The antibody Fv followed here covered a patch of strands and connecting loops on a LytTR family DNA-binding domain-containing protein from Eubacteriales, a surface where aromatic and aliphatic side chains lie among polar ones. Every structure and every effect on binding was computed rather than measured.

Target sequence: MQTGFGSFFENDLCLPAHKFPINVNRTIILLDIRQIVYIETCCRSCIIHTVSRDYTENQLLGEYEKRLSSCGFYRIHKSYLINLNYISEMFPWANNSMAVKMQGFEKEILPVGREKIKQFKQIIGV

Starting Fv: VH: EVQLQQSGAELVKPGASVKLSCTSSGFTSTKANIQWVKQRPEEGLEWIGRIDLLLDDIKYDPKFQGKATITVDTSSNTAYLQLNSLTSEDTALYYCTRLDYESGERYEYWGQGTLVTVSA VL: DIQMTQSPASLSASVGETVTITCRASGNIENFLSWFQQKQGKSPQLLVYSASNLADGVPSRFSGSGSGTQYSLKINSLQPEDFGTYYCQHNYDDYSTFGGGTKLEIK

The two are predicted to dock like this:
């Protein structure tokens, strides 16, 4: 839903209320993009991690990147697309590298690709 | 409860090979970063190399290229250091270390060390 | 390969004194520097990471500082348990190196 005032988040307005359709076992599920925490590749599919549950869709991570980059998502690595609003921690790792943890998924350490680090720091303001 | 357990002391002959182990327990993440460090008697710490499962990366100090091989068995959470063509210069204590981040804090855990003695 | 030059190699000090140990890197390591303490017969323990962050459980009398190629570890008001050997380590590039160590002995 677009308001005429004050929205700082542009989205694909083809969906009502920030809904993002995915196809799971021939069923279309309309996800709220504000509840998506991060998306990762797994085998030939992607796992979409939300605040409530995971979904698996047979889709390329690049397709999610195309649709979500304007909605506060950033591809930190060939295997990970994250919602910037859910970053819990960012820290130096080893070998001049960086990693993050996402809110609600603090047991999982996600790498920031080396070629992404400069731009990622600029986006976060560090 | 977090622990790095290293294999026992080794007494080996010059020219032989040895394979040391370092088993992790109590860690929540499977993305291990394991380093191996050498310390000869009465000397300082010397970095051998690392295996990093977060970065998909294995690196060695140039002095240990060809001498050392680092591998990991993820099913047993065990990292290995193989040392080839042993000489008296390889007599040392060998540590493994593992990096972790928990609740905003960095931890670098160290094993107890494995003594390798190279003797004719 | 970036080398670490640590000084002094040994240091004698009394309980209650303040000491400073330095490490110089042969190239910019952008604060990817850790300090370790090794007591006789024990494994090293992390004191400081990222140049200035105190590791969990380390007393506040320890502090790290520096940037670029020049880094320091300061120990205020030495305690008996602080005697041992101290090492710096960088983890900036593909290779890591330790400084040569500083043996801190009671005077």
């Amino acid at each position: 839903m677009q308001t005429g005032f004050g929205s700082f988040f542009e989205n694909d307005l083809c969906l009502p209320a920030h809904k993002f359709p995915i196809n799971v076992n021939r069923t279309i599920i309309l996800l709220d993009i504000r509840q998506i925490v991060y998306i990762e590749t797994c085998c030939r599919s992607c796992i979409i991690h939300t605040v409530s549950r995971d979904y698996t869709e047979n889709q390329l991570l690049g397709e999610y990147e195309k649709r979500l980059s304007s909605c506060g998502f950033y591809r930190i690595h060939k295997s990970y697309l994250i919602n910037l609003n859910y970053i819990s921690e960012m820290f130096p790792w080893a070998n001049n590298s960086m990693a993050v943890k996402m809110q609600g998924f603090e047991k999982e350490i996600l790498p920031v690709g080396r070629e992404k680090i400069k731009q990622f720091k600029q986006i976060i303001g560090v | 409860e977090v622990q790095l357990q290293q294999s026992g002391a080794e007494l080996v002959k010059p020219g032989a090979s040895v394979k040391l182990s370092c088993t992790s327990s109590g860690f929540t993440s499977t993305k291990a970063n394991i380093q191996w460090v050498k310390q000869r008697p009465e000397e300082g710490l010397e970095w051998i190399g690392r295996i990093d499962l977060l970065l998909d990366d294995i690196k060695y100090d140039p002095k240990f290229q060809g001498k050392a091989t680092i591998t990991v068995d993820t099913s047993s959470n065990t990292a290995y250091l193989q040392l080839n063509s042993l000489t008296s210069e390889d007599t040392a204590l060998y540590y493994c270390t593992r990096l972790d981040y928990e609740s905003g804090e960095r931890y670098e855990y160290w094993g107890q060390g494995t003594l390798v003695t190279v003797s004719a | 390969d970036i080398q670490m030059t640590q000084s002094p190699a040994s240091l004698s000090a009394s309980v209650g004194e303040t000491v400073t140990i330095t490490c110089r890197a042969s190239g910019n390591i952008e604060n990817f520097l850790s300090w370790f303490q090794q007591k006789q017969g024990k494994s090293p323990q992390l004191l400081v990471y990222s140049a200035s962050n105190l590791a969990d459980g380390v007393p506040s009398r320890f502090s790290g500082s520096g940037s670029g190629t020049q880094y320091s570890l300061k120990i205020n008001s030495l305690q008996p348990e602080d005697f041992g050997t101290y090492y710096c380590q960088h983890n900036y590039d593909d290779y890591s190196t330790f400084g040569g160590g500083t043996k801190l002995e009671i005077k």

Numbering is sequential along each chain, not by an antibody scheme. Binder residues are labelled heavy or light, and unlabelled residues belong to the target.

At the outset, heavy N33, L54, L55, L99 and Y101 packed around W93, to which heavy D52 hydrogen-bonded. Heavy R50 and light F32, N91 and Y92 met the loop at N95 and N96. Each step modified the template, meaning the best design so far, and was compared with it.

The first step, heavy L54V+Y101F, came out ahead in the prediction and became the template. In CDR-H2, the shorter valine kept the leucine's packing on W93, I109 and P111. In CDR-H3, phenylalanine gave up the tyrosine's hydrogen bond to the P92 backbone but still lay against F91 and W93. Elsewhere, heavy K31 gained a hydrogen bond to Y80 and heavy R50 lost its bond to N95. Neither substitution can be credited separately.

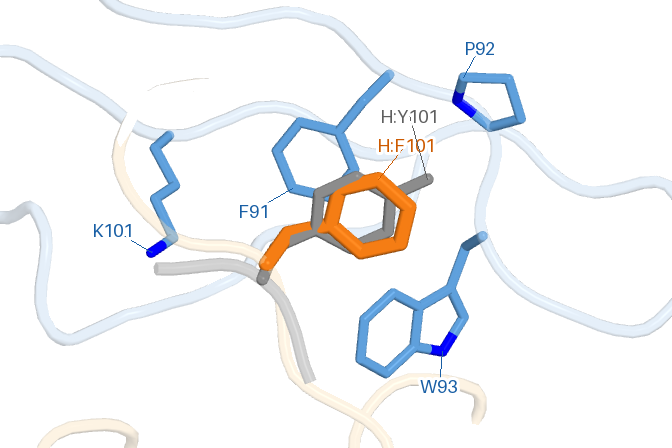
Heavy Y101F with F91, P92, W93 and K101, showing the old side chain in gray, the new one in orange and target residues in blue. Each close-up shows one of several predicted models, with close polar atoms joined by dashes; the text goes by what most predictions agree on, which may be fewer bonds.

With heavy L55G + light Y92E, the modelled interaction got weaker, and the template stayed. Glycine had no side chain to replace the leucine's packing on W93 and S97. In a changed pose, light residue 92 left N96 and formed a salt bridge with R114. The new charge pair apparently could not repay the lost packing.

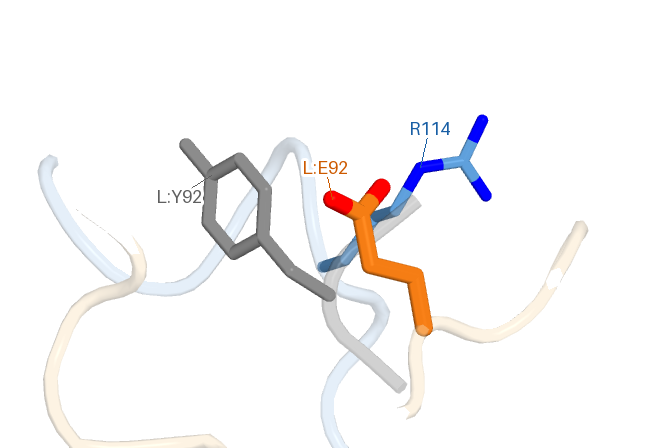
Light Y92E near R114, with the old binder laid onto the new pose.

Heavy V54Y+R106L fell far behind in the prediction and was discarded. The valine had fitted against W93, I109 and P111, while the arginine had hydrogen-bonded to the W93 backbone. No reliable pose emerged, so crowding by the tyrosine and loss of the arginine's bond remained only possible explanations.

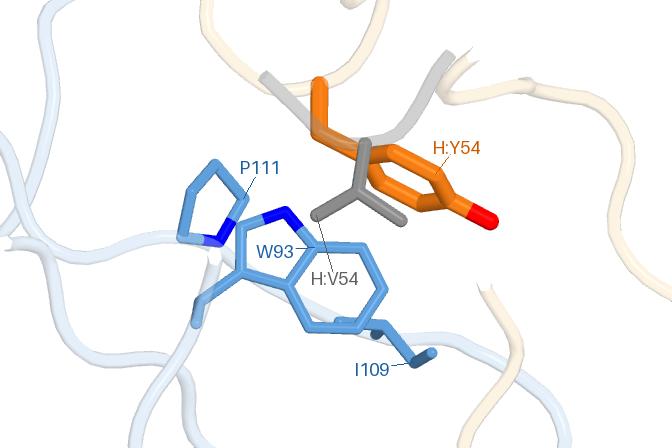
Heavy V54Y with W93, I109 and P111.

Light F32Y+D94T left the modelled interaction about the same and was not kept. Tyrosine preserved the packing on P92 and N96 and added a hydrogen bond to the S97 backbone. Threonine kept a backbone bond to N95 but lost the aspartate's side-chain bond to it and the salt bridge with R114. Gain and loss may have cancelled.

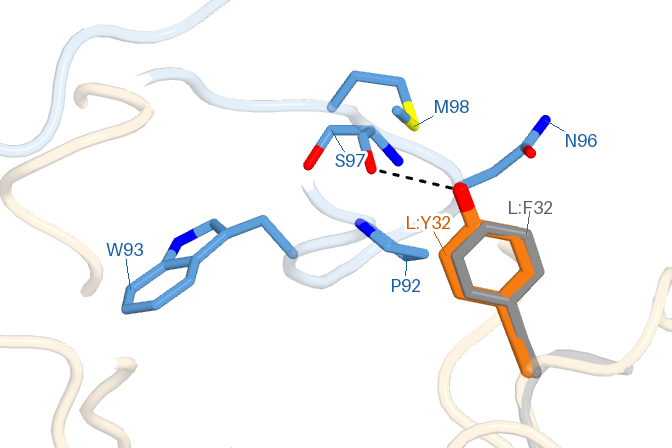
Light F32Y with P92, N96 and S97.

Next, heavy S29E drew level with the template in the prediction and did not replace it. The glutamate in CDR-H1 still packed on I109 and reached K101 for a salt bridge, while heavy T30 stopped packing on E108. Exposed charge pairs often yield little, because water already solvates both partners well.

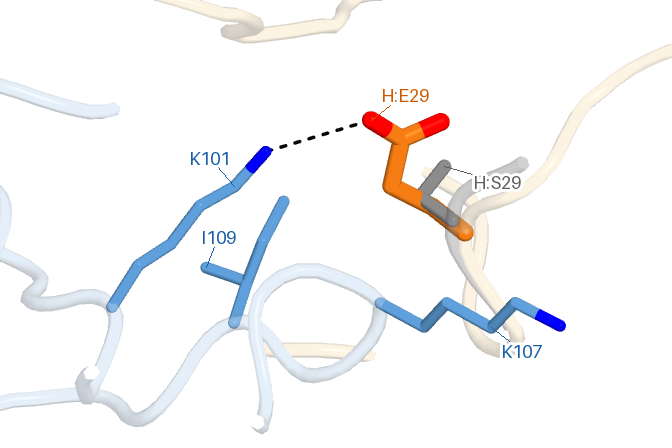
Heavy S29E with K101, K107 and I109.

Heavy T30K made no real difference to predicted binding, so threonine stayed. It had bonded backbone to backbone with K107 and both hydrogen-bonded to and packed on E108. Lysine held no lasting contact, even with that acid nearby, which suggested that this edge contributed little.

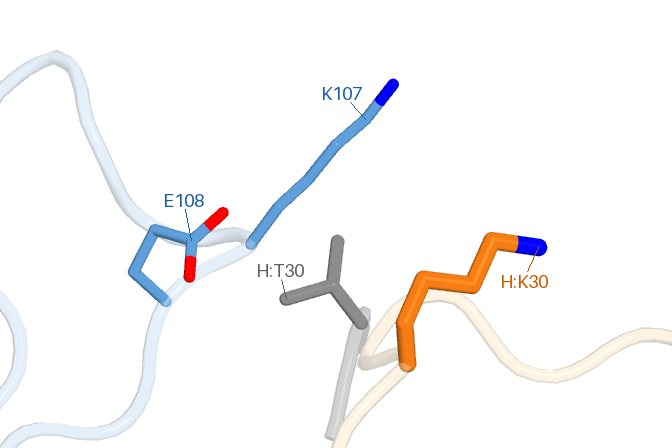
Heavy T30K with K107 and E108.

Heavy V54A+G104P was expected to be a much weaker binder and was dropped. The model could not place it with confidence. Alanine would offer W93, I109 and P111 less surface than valine did, and proline both constrains a loop and lacks the backbone NH with which glycine may have bonded to E89. Either could have been responsible.

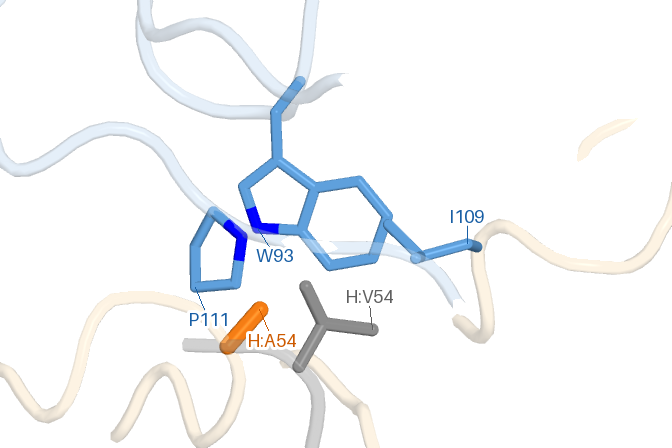
Heavy V54A with W93, I109 and P111.

The modelled interaction got stronger with heavy L55F, which was carried forward. Leucine had packed on W93 and S97, and phenylalanine kept both while extending to P111. Since this substitution came alone, the gain was its own, probably because the broad ring covered more nonpolar surface. Aromatic faces sit well against proline.

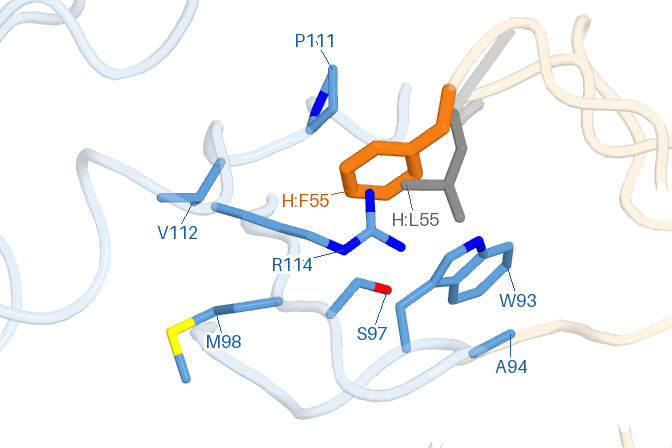
Heavy L55F with W93, S97, P111 and neighbouring residues.

For heavy S29D+F101L, the prediction was a far weaker binder, and the template stood. Serine had only grazed K107 and I109, whereas phenylalanine had packed on F91 and made a backbone hydrogen bond to K101. With no trustworthy pose, the cause was unclear. Losing the flat ring beside F91 was plausible, but the added charge could not be excluded.

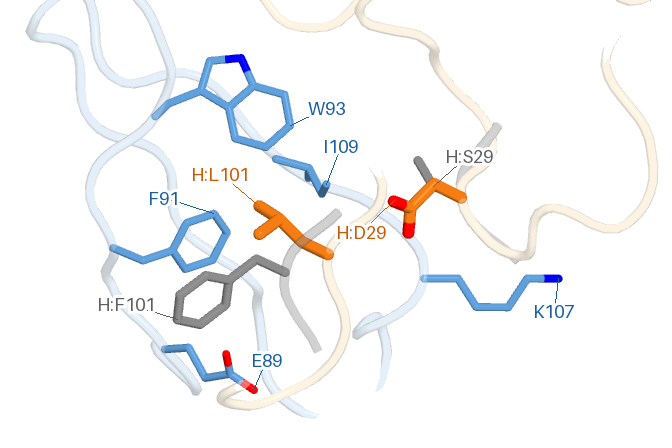
Heavy S29D+F101L with E89, F91, W93, K107 and I109.

Heavy F101H + light D93S came out ahead in the prediction and formed the new template. Histidine retained the packing on F91 and the backbone bond to K101, and added a hydrogen bond to E89. An imidazole plausibly suits a spot between an aromatic ring and a carboxylate. Light residue 93 only brushed N95 before and after, although removing its charge may also have helped.

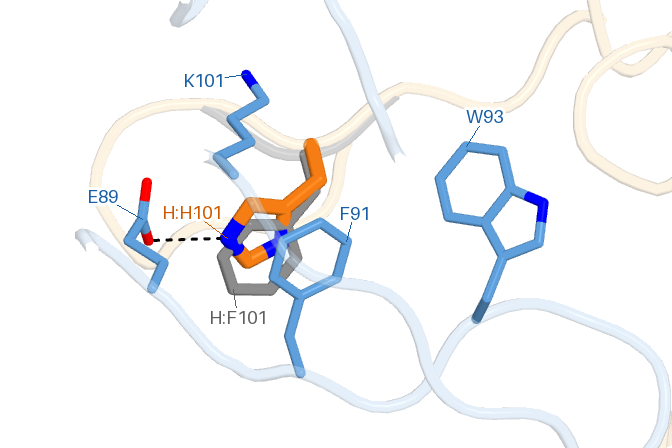
Heavy F101H with E89, F91, W93 and K101.

Light S96F weakened the modelled interaction and was set aside. The CDR-L3 serine had made no consistent contact, and phenylalanine now packed on A94 and N95. Meanwhile, heavy T30 lost its packing on E108 and heavy K31 its bond to Y80. The extra bulk may have nudged the whole Fv out of its seat.

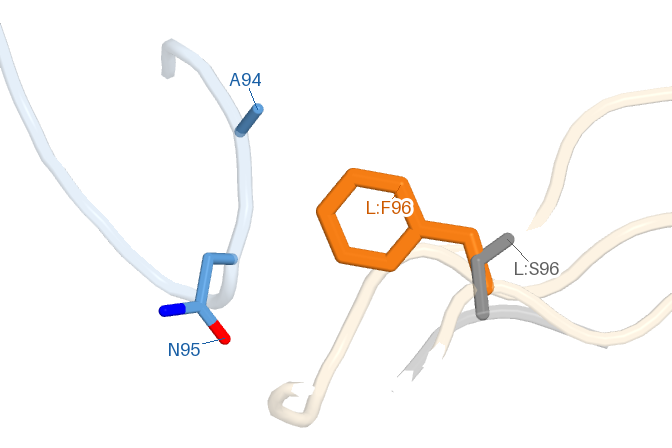
Light S96F with A94 and N95.

Heavy D52G + light Y92D ended far behind in the prediction and went no further. The aspartate had hydrogen-bonded to W93 and the tyrosine had packed on N96, and without them no convincing complex was found. Light Y92 had now twice become an acid in a design that fell behind, but never as the only substitution.

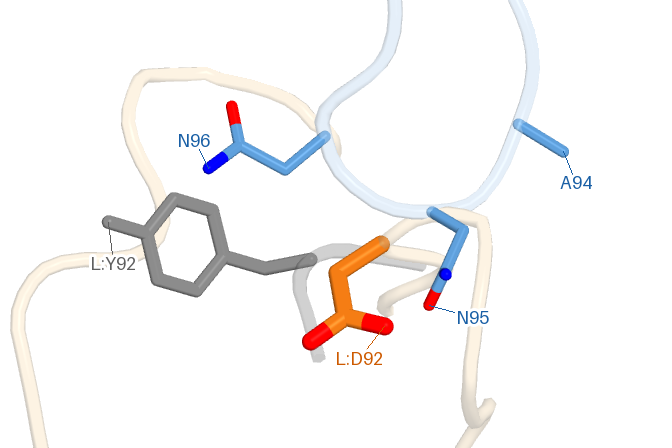
Light Y92D with A94, N95 and N96, the variant laid onto the earlier design's pose.

Predicted binding was essentially unchanged by heavy S103D, and serine was retained. The backbone hydrogen bond to E89 survived, though the new carboxylate sat near that residue's like charge. A contact made through the main chain presumably left some freedom in the side chain.

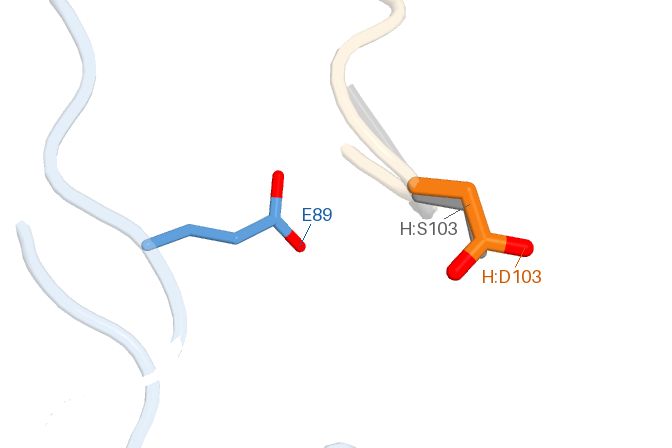
Heavy S103D beside E89.

Heavy L99I + light N91S made the modelled interaction much weaker and was rejected. Isoleucine still packed on W93 but lost the leucine's contact with A94, while serine kept the asparagine's backbone bonds to N95 and N96. Heavy N33 picked up A94, heavy F55 reached V112, and heavy T30 let go of K107 and E108. These modest changes did not readily explain so large a drop, especially as heavy T30K had been tolerated.

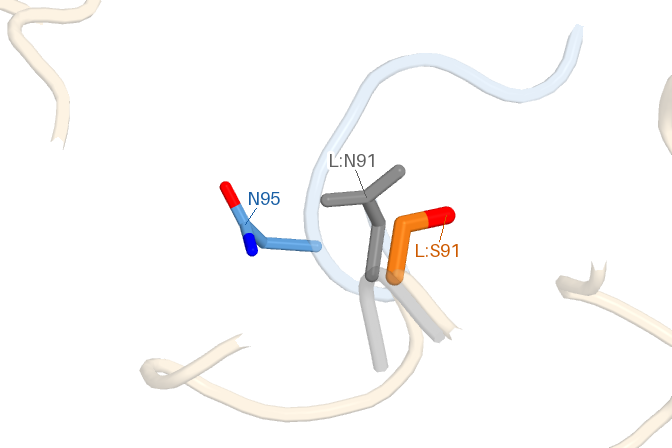
Light N91S beside N95.

A much weaker binder was predicted for heavy F55Y+G104R, so the template held. Phenylalanine had rested on W93, S97 and P111, and glycine had bonded to E89 through its backbone. The variant had no dependable pose. A hydroxyl might have fitted poorly against that surface, or arginine might have disturbed a turn that needed glycine.

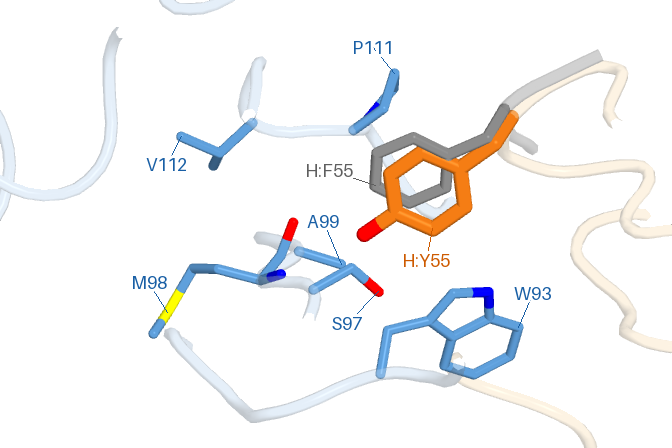
Heavy F55Y with W93, S97, P111 and V112, the variant laid onto the earlier design's pose.

Light N31G neither strengthened nor weakened the modelled interaction appreciably and was not adopted. Neither asparagine nor glycine at this CDR-L1 position kept in contact with the target, consistent with a site outside the interface.

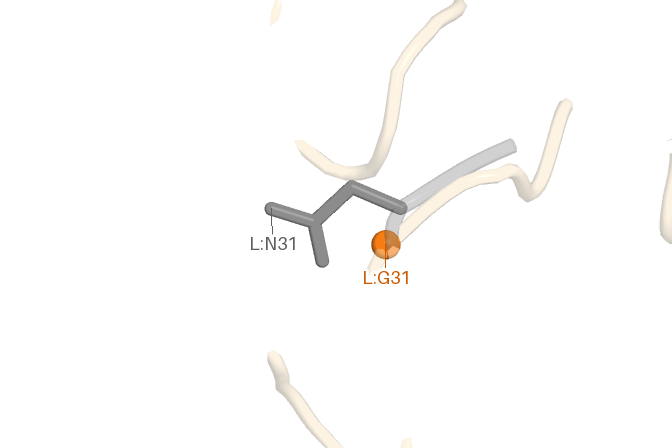
Light N31G, with no target residue close enough to be drawn.

The best design overall carried heavy L54V+L55F+Y101H and light D93S. It was expected to be a far stronger binder than the starting Fv, and its interface was modelled with confidence.

Final Fv: VH: EVQLQQSGAELVKPGASVKLSCTSSGFTSTKANIQWVKQRPEEGLEWIGRIDLVFDDIKYDPKFQGKATITVDTSSNTAYLQLNSLTSEDTALYYCTRLDHESGERYEYWGQGTLVTVSA VL: DIQMTQSPASLSASVGETVTITCRASGNIENFLSWFQQKQGKSPQLLVYSASNLADGVPSRFSGSGSGTQYSLKINSLQPEDFGTYYCQHNYSDYSTFGGGTKLEIK

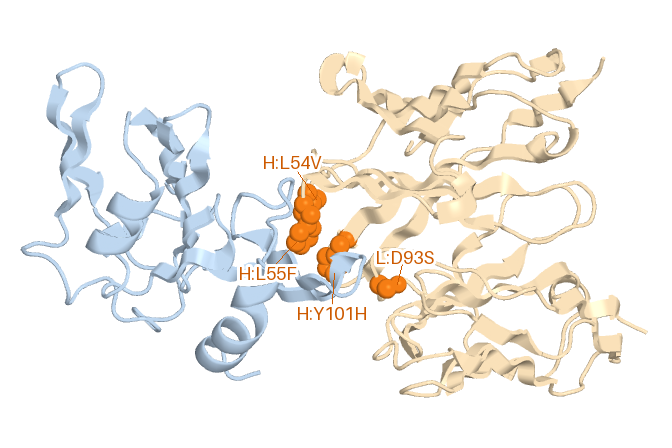
The whole final complex, with the target in pale blue, the binder in pale orange and side chains that differ from the start as orange spheres.

The predictions favored a binder built around W93, with heavy N33, V54, F55 and L99 packing on it and heavy D52 supplying a hydrogen bond. Toward I109 and P111, they favored a medium-sized aliphatic residue at heavy 54 and phenylalanine at heavy 55, the only gain traced to a single substitution. Heavy 101 did best with a ring against F91, particularly histidine, which also reached E89. The backbones of heavy S103 and G104 bonded to E89, while light F32, Y92 and the backbone of light N91 held the N95–N96 loop.

The predictions argued against bulk at light 96 and gave no reward for new charges at heavy 29, 30 or 103. On the less certain evidence of paired substitutions, they also discouraged alanine or tyrosine at heavy 54, glycine or tyrosine at heavy 55, leucine at heavy 101, acids at light 92, and replacing heavy D52, L99, G104, R106 or light N91.